# Reshaping a nanobody's interface with a Bacteroidota cupin protein

The starting design was a 123-residue nanobody (VHH) that sat across a loop and the neighbouring strands of a cupin domain-containing protein from Bacteroidota.

Target sequence, possibly one domain of the protein: MSTNLRDYITSSELEDWKPLIEDGINTHGIFVKVLRYDNAIKRAVTFLLKFEAGASYPYHNHPAGEEAFVMDGEVYFNEQKLRKGDYLYTPPTFKHSVKTDTGCVILFIVPQEVEIL

Starting nanobody: QVQLVETGGGLVQAGGSLRLSCVASGGIPSGYVMGWFRQAPGKERDFVAGITGSDGRTYYQDSVKGRFTISRDNAKNTVYLQMNSLKPEDTAVYYCKAARGMSFFYESDDDVWGRGTLVTVSS

Computed backbone of the complex, before any changes:
């Protein structure tokens, strides 16, 4: 385990947006920047998503919950509209979908893989 | 254990075409994404194209959209990259990769990489 603080810093402005790729899910118009990848459990646990206007993510569950912070734009979690500065924590088993009319950028913390419903 | 072998690289004139193949011996595990990365001299390895296993969704780097097509033949455990309208900036070693979801863009112990095939596009 490194004691150099720089080894734990990620500058998202230096990262390129990559398409979000998930088998069995239509992720068109969604892009990702991973801020923290956990090699012990082999998953991205902290990341930014950019949704282009009109993009959506289907109804799903987060078995260990999810934290979301809207960094830019406007987005619906189910029927609830969130905008820049809004924070959402969904406990385990709380199901939702995500959509945006105009586009958004959201910080996510997701400790376990999503369950698509 | 899955092993990936790329073929189809070579020297081609700008505007030309090549078709890369990636054969996955041992079969491709359920839920894996397959695709192509490339590394130009002096640059980091970069995403080119990907295809999902269960529903065949395709993804492309913006600079190759409309020119490159990724496809698969599950019966042959093979993924293809058809490269058309090639440009000198496409010159790179092309690597086949198989990995789960988000680890597709990140190094993981579960990742499977091919050895690469060189594509050289002359002007």

CDR2 lay along the target loop from Pro19 to Thr27, making hydrogen bonds around Asp23. CDR3 reached the start of that loop and strand residues including the target's Val34, Tyr37 and Phe47, while Val33 of CDR1 rested against target Ile21. Numbering is sequential along each chain and follows no antibody scheme.

All structures and binding changes here were computed by a model, and none was measured. In each round a script made swaps in the best nanobody so far, called the reference.

## The CDR2 edge and the CDR3 strand contacts

Round 1 tried G31K/R57M. Binder Gly31 had only grazed target Asp23, whereas Arg57 lay against target Ile25 and Asn26 and hydrogen-bonded to both. Predicted binding was essentially unchanged, and the starting design remained the reference. Met57 touched target Asn26 and His28, and binder Thr58 gained a backbone hydrogen bond to His28, perhaps offsetting the lost arginine bonds. Lys31 stayed peripheral.

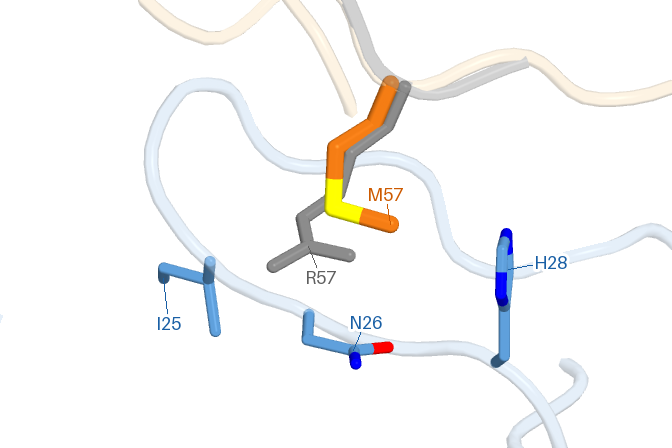
R57M beside target Ile25, Asn26 and His28, with the old side chain gray, the new one orange and target residues blue. Each close-up shows one of several predicted models, with close polar atoms joined by dashes; the description keeps to bonds found in a majority of the models.

Round 2 brought M102L/Y106V to CDR3. Met102 had nestled against target Leu20, Ala44 and Phe47, and Tyr106 against Val34 and Tyr37, with a hydrogen bond to the Val34 backbone. Predicted affinity held about level, so neither swap was kept. Both replacements retained their nonpolar partners, suggesting that the tyrosine's hydrogen bond was dispensable.

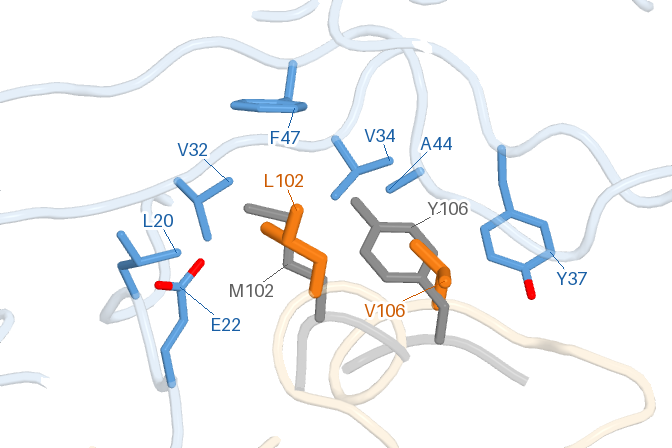
M102L/Y106V among target Leu20, Val34, Tyr37, Ala44 and Phe47.

In round 3 the swaps were D55E/Y59V. Binder Asp55 had bonded to the target's Gly24 backbone, close to the like charge of Asp23. Tyr59 had covered target Pro19 and Ile21 and hydrogen-bonded to Thr27. Predicted affinity fell, and the pair was dropped. The model could not place this variant reliably, so there were no new contacts to read, though valine plausibly lacked the reach of the ring.

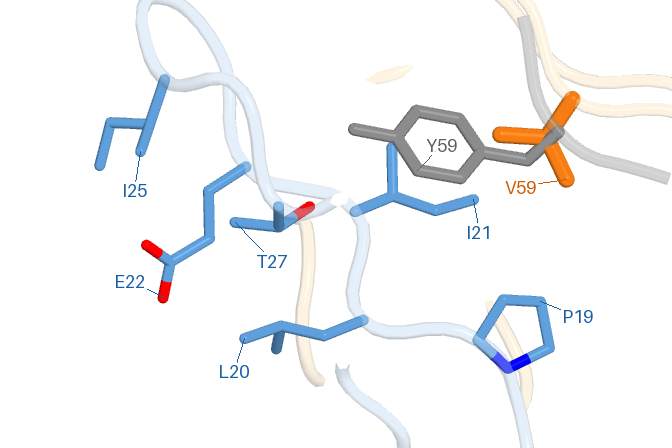
Y59V near target Pro19, Ile21 and Thr27.

Round 4 combined R57L/Y106L, replacing the arginine bonded to target Ile25 and Asn26 and the tyrosine beside target Val34 and Tyr37. Predicted affinity rose, and this became the reference. Leu57 leaned on target Asn26 and Leu106 on Tyr37. Binder Thr58 gained a backbone bond to target His28, and Tyr59 a bond to the Thr27 backbone, while Asp55 let go of Gly24. CDR2 may have settled more snugly against this end of the loop, but neither leucine was tested alone.

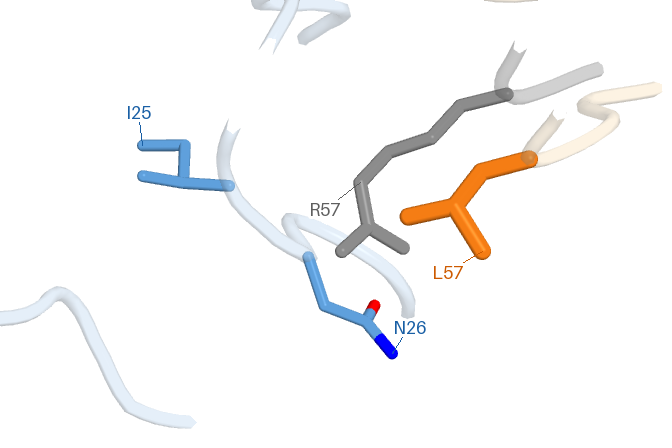
R57L next to target Ile25 and Asn26.

Round 5 tested L57V/D109R. Leu57 had contacted target Asn26, and Asp109 had just brushed target Lys42. Predicted binding was sharply reduced, and the reference stood. No dependable bound arrangement emerged. An arginine near that lysine could be repelled, and a shorter, β-branched valine might fit poorly at 57, but the two effects could not be separated.

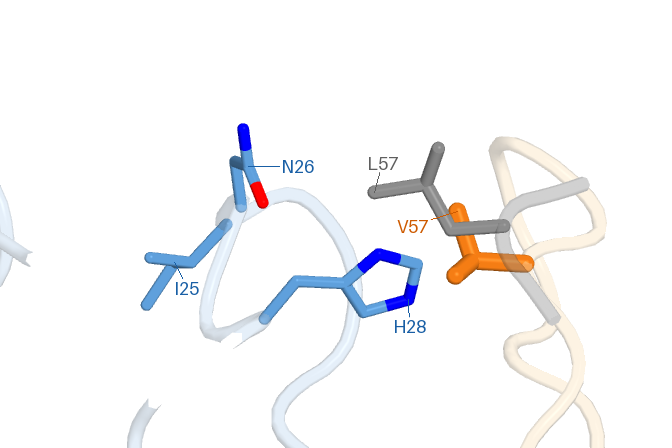
L57V alongside target Ile25, Asn26 and His28.

## Around the target's Asp23, Thr27 and Val34

Round 6 introduced S54H/G101V. Ser54 had hydrogen-bonded to target Asp23 through both backbone and side chain, and also to the Gly24 backbone. Gly101 had skimmed target Ile21 and Glu22. Predicted affinity fell steeply, and the swaps were discarded. His54 kept the backbone bond and touched Gly24 but lost the other hydrogen bonds, while Val101 made only faint contact with target Glu113. A small hydroxyl probably suited this spot better than a ring, although losing glycine's flexibility may also have mattered.

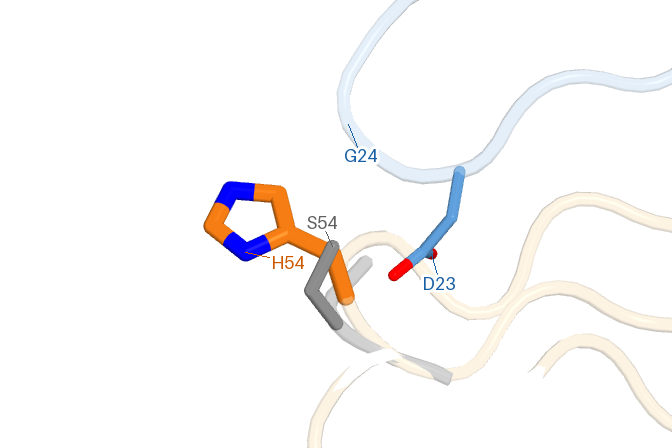
S54H facing target Asp23 and Gly24.

G31R/Y59F followed in round 7. Gly31 was still at the fringe near target Asp23, while Tyr59 spanned target Pro19, Ile21, Thr27 and His28, bonding to both the side chain and backbone of Thr27. Predicted affinity decreased, leaving the reference in place. Arg31 added no firm contact, and Phe59 held only Ile21. The nanobody shifted, gaining bonds to target Gly24 and Tyr37 but losing framework contacts, including the salt bridge from its Asp46 to target Lys18. The tyrosine hydroxyl may therefore have helped set the binder's orientation.

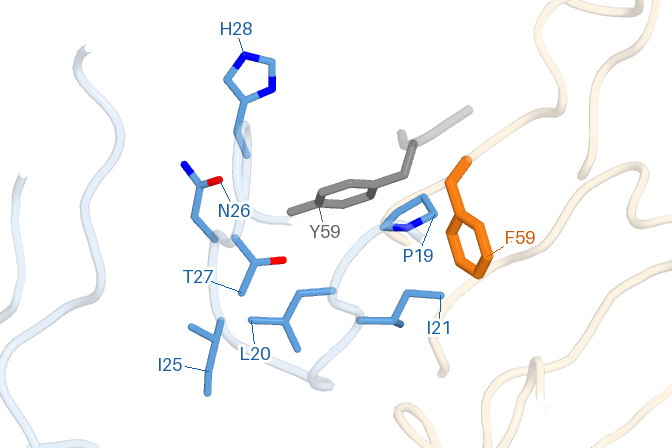
Y59F with target Pro19, Ile21, Thr27 and His28.

Round 8 applied L57P/L106V to the leucines touching target Asn26 and Tyr37. The pair was expected to hurt binding and was not kept. Pro57 still met Asn26, and Val106 reached both Val34 and Tyr37, but binder Gly53 lost its backbone bond to target Asp23 and the salt bridge to Lys18 disappeared. Since valine at 106 had been tolerated in round 2, proline constraining CDR2 seemed the likelier cause.

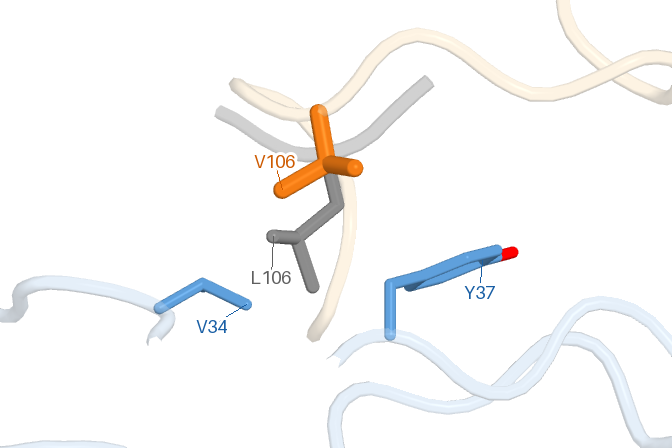
L106V by target Val34 and Tyr37, with the old binder laid onto the new pose.

Round 9 made the swaps S103I/F105V. Ser103 had no consistent partner in the reference, and Phe105 lay over target Lys18, Pro19 and Ile21. Predicted binding was improved, and both were carried forward. Ile103 reached target Val32 and Val34, while Val105 kept only Lys18. Binder Phe104 also picked up target Ile21, and Ser108 bonded to Tyr37. Putting a hydrophobic side chain against exposed valines was a plausible source of the gain, though the smaller residue at 105 could have helped CDR3 rearrange.

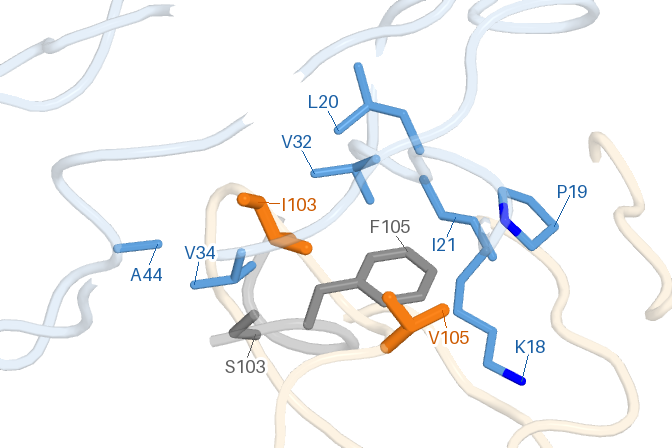
S103I/F105V amid target Lys18, Pro19, Ile21, Val32 and Val34.

## The loop face and the rim near target Lys42

Round 10 paired Y59M/G101N. Tyr59 had been bonded to target Thr27 with its ring across the loop, and Gly101 had scarcely met target Ile21. A large decrease in predicted affinity ruled the pair out. The complex could not be modelled with confidence. Methionine offers neither a flat ring nor a hydroxyl, which may explain the loss, but the glycine swap could have contributed.

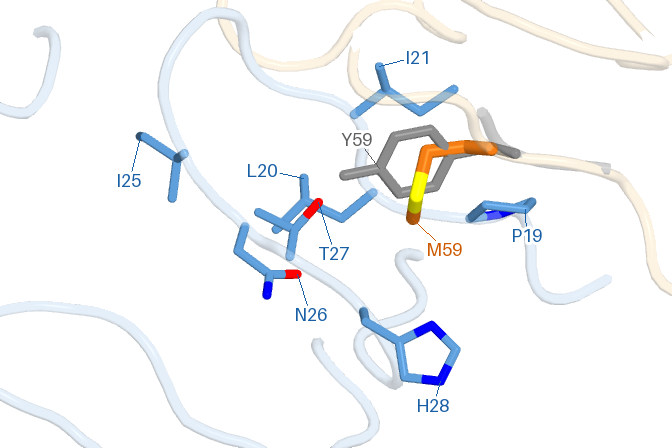
Y59M opposite target Pro19, Ile21, Thr27 and His28.

Round 11 examined G31D/D110E, at binder positions in glancing contact with target Asp23 and Lys42, respectively. Predicted binding was about the same, and the reference was retained. The new side chains stayed just as loosely engaged, probably too far out on the rim for their charge or length to count.

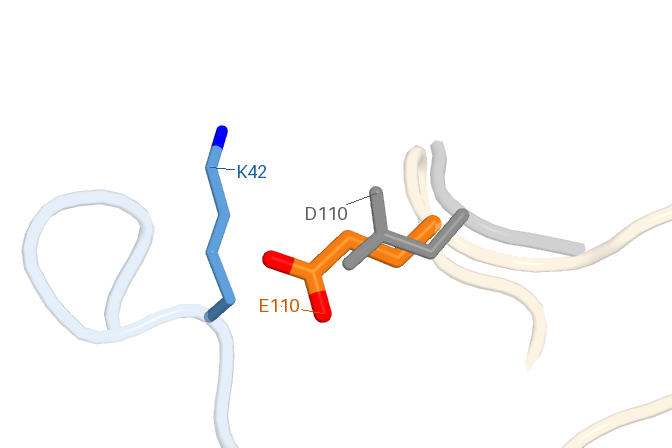
D110E near target Lys42.

With T58L/Y59L, round 12 changed the threonine whose backbone bonded to target His28 and the tyrosine bonded to target Thr27. Predicted affinity fell a long way, and neither swap was adopted. The binder's placement became uncertain. One reading was that hydrophobic bulk could not replace the shape and polar tip of Tyr59, although Leu58 might also have disturbed the local backbone.

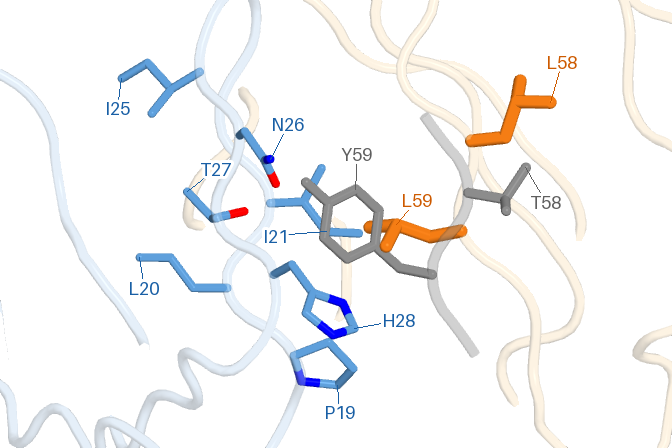
T58L/Y59L beside target Pro19, Ile21, Thr27 and His28.

Round 13 tried L57N/I103S. Leu57 had rested on target Asn26, and Ile103 on target Val32 and Val34. Predicted binding was reduced, so the reference stayed. Asn57 bonded to the target's Ile25 backbone and touched His28, but Ser103 left the valines and only grazed Tyr37 and Lys42. The salt bridge to target Lys18 also went. This supported a role for hydrophobic contact at 103 without isolating it.

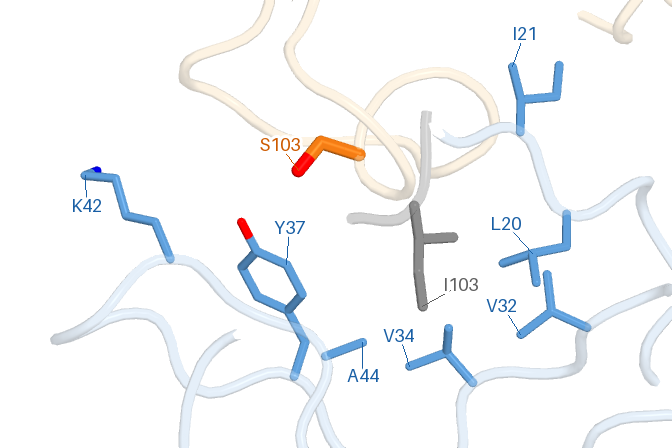
I103S with target Val32, Val34, Tyr37 and Lys42.

## Along the target loop from Ile21 to His28

Round 14 put T52Y/S54H into CDR2, where Thr52 had sat against target Asp23 and Ser54 had bonded to Asp23 and Gly24. The swaps were expected to hurt binding severely and were left behind. No trustworthy pose was found. Both variants carrying His54 had now fared badly, consistent with this turn having little room for rings.

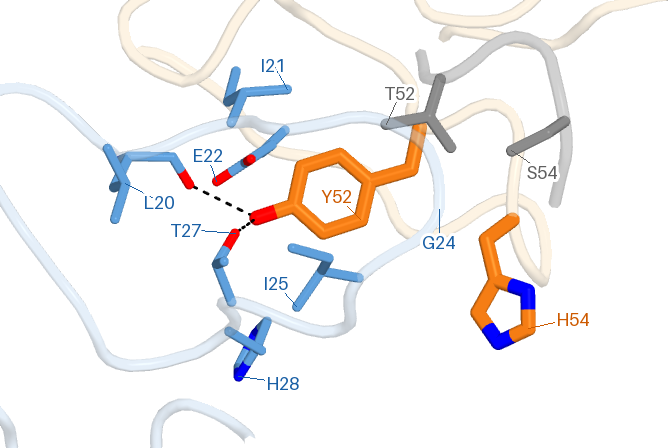
T52Y/S54H near target Ile21, Glu22, Gly24 and Ile25.

In round 15, Y59D/S108G replaced the tyrosine spanning target Pro19, Ile21, Thr27 and His28, and the serine bonded to target Tyr37. Predicted affinity decreased greatly, and the reference was kept. The model gave no reliable complex to inspect. On chemical grounds, a short, charged aspartate seemed a poor match for the nonpolar proline and isoleucine.

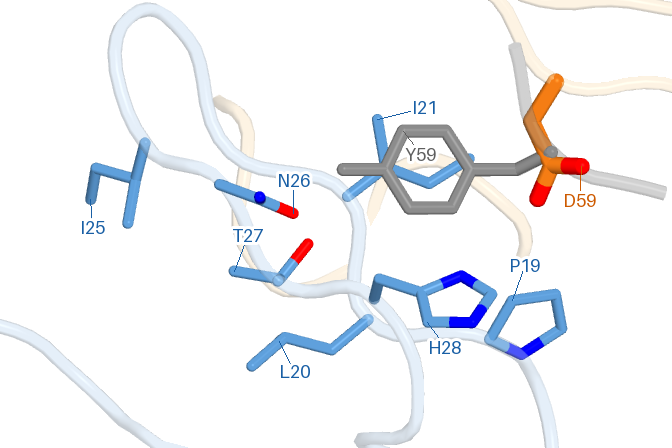
Y59D facing target Pro19, Ile21, Thr27 and His28.

Round 16 tested L57Q/Y59W, exchanging the leucine on target Asn26 and the tyrosine bonded to target Thr27. Predicted affinity fell, and the pair was set aside. Gln57 kept Asn26 and bonded to the target's Ile25 backbone. Trp59 touched target Ile21 and His28 but gave up Pro19 and Thr27, and binder Ile103 lost target Val32. A larger ring and new hydrogen bonds nearby apparently did not make up for tyrosine's fit.

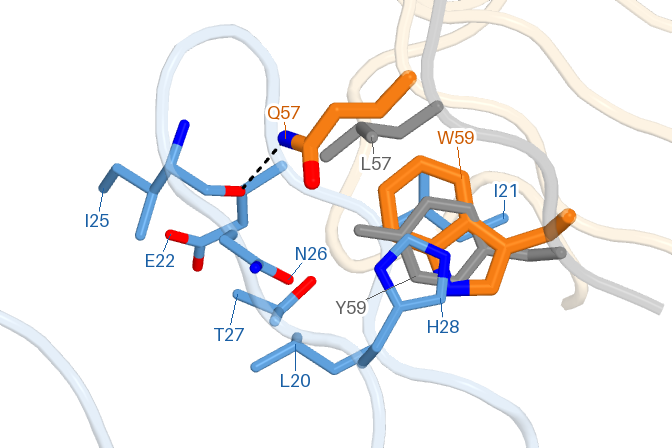
L57Q/Y59W among target Ile21, Ile25, Asn26, Thr27 and His28.

Round 17 combined F104W/S108G. Phe104 had leaned on target Ile21, and Ser108 had hydrogen-bonded to target Tyr37. Predicted affinity increased, making this the new reference. Trp104 stayed on Ile21 and added a backbone-to-backbone hydrogen bond with it, and binder Val105 now reached Ile21 too. Gly108 had no lasting contact. The larger ring, the more flexible glycine or both may have let CDR3 sit closer to the loop. The result also pointed to Y59D as the likelier problem in round 15.

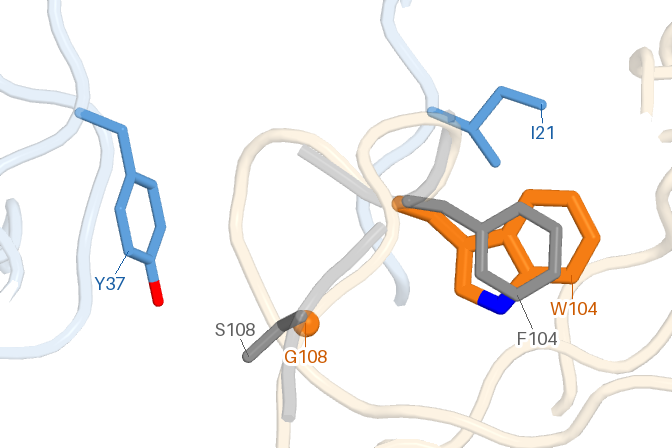
F104W/S108G with target Ile21 and Tyr37.

## The interface as a whole

The best design came from round 17 and carried R57L/S103I/F104W/F105V/Y106L/S108G. Its predicted binding was greatly improved over the start, and its interface was modelled with confidence.

Final nanobody: QVQLVETGGGLVQAGGSLRLSCVASGGIPSGYVMGWFRQAPGKERDFVAGITGSDGLTYYQDSVKGRFTISRDNAKNTVYLQMNSLKPEDTAVYYCKAARGMIWVLEGDDDVWGRGTLVTVSS

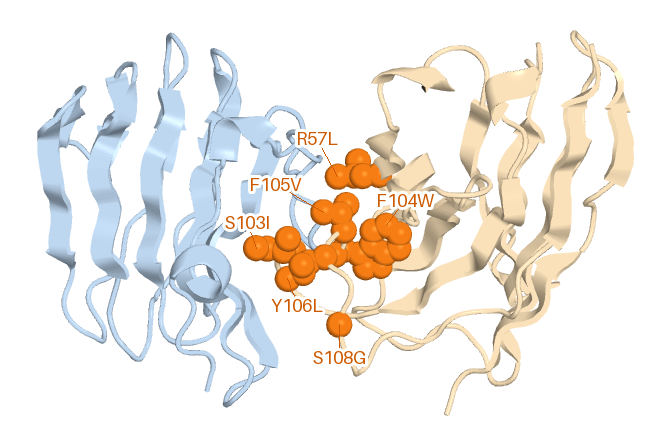
The whole final complex, with the target pale blue, the binder pale orange and side chains that differ from the start as orange spheres.

In CDR2, the predictions favored tyrosine at binder position 59, with its ring against target Pro19, Ile21 and His28 and hydrogen bonds to Thr27. They also favored small residues at 52 to 54 around target Asp23, and leucine at 57 against Asn26 and His28, next to the backbone bond made by binder Thr58.

In CDR3, they favored a hydrophobic run: Met102 and Ile103 against target Phe47, with Ile103 also covering Val32 and Val34, then Trp104 and Val105 on target Ile21, and Leu106 on Val34 and Tyr37. Binder Asp46 and Asp109 added salt bridges to target Lys18 and Lys42, whereas binder positions 31 and 110 appeared to offer little.

Because swaps came in pairs, these individual preferences remained inferences. With that caution, the predictions argued against replacing the binder's Tyr59, putting rings at 52 or 54, enlarging Gly101, using proline, valine or a polar amide at 57, and placing a positive charge at 109.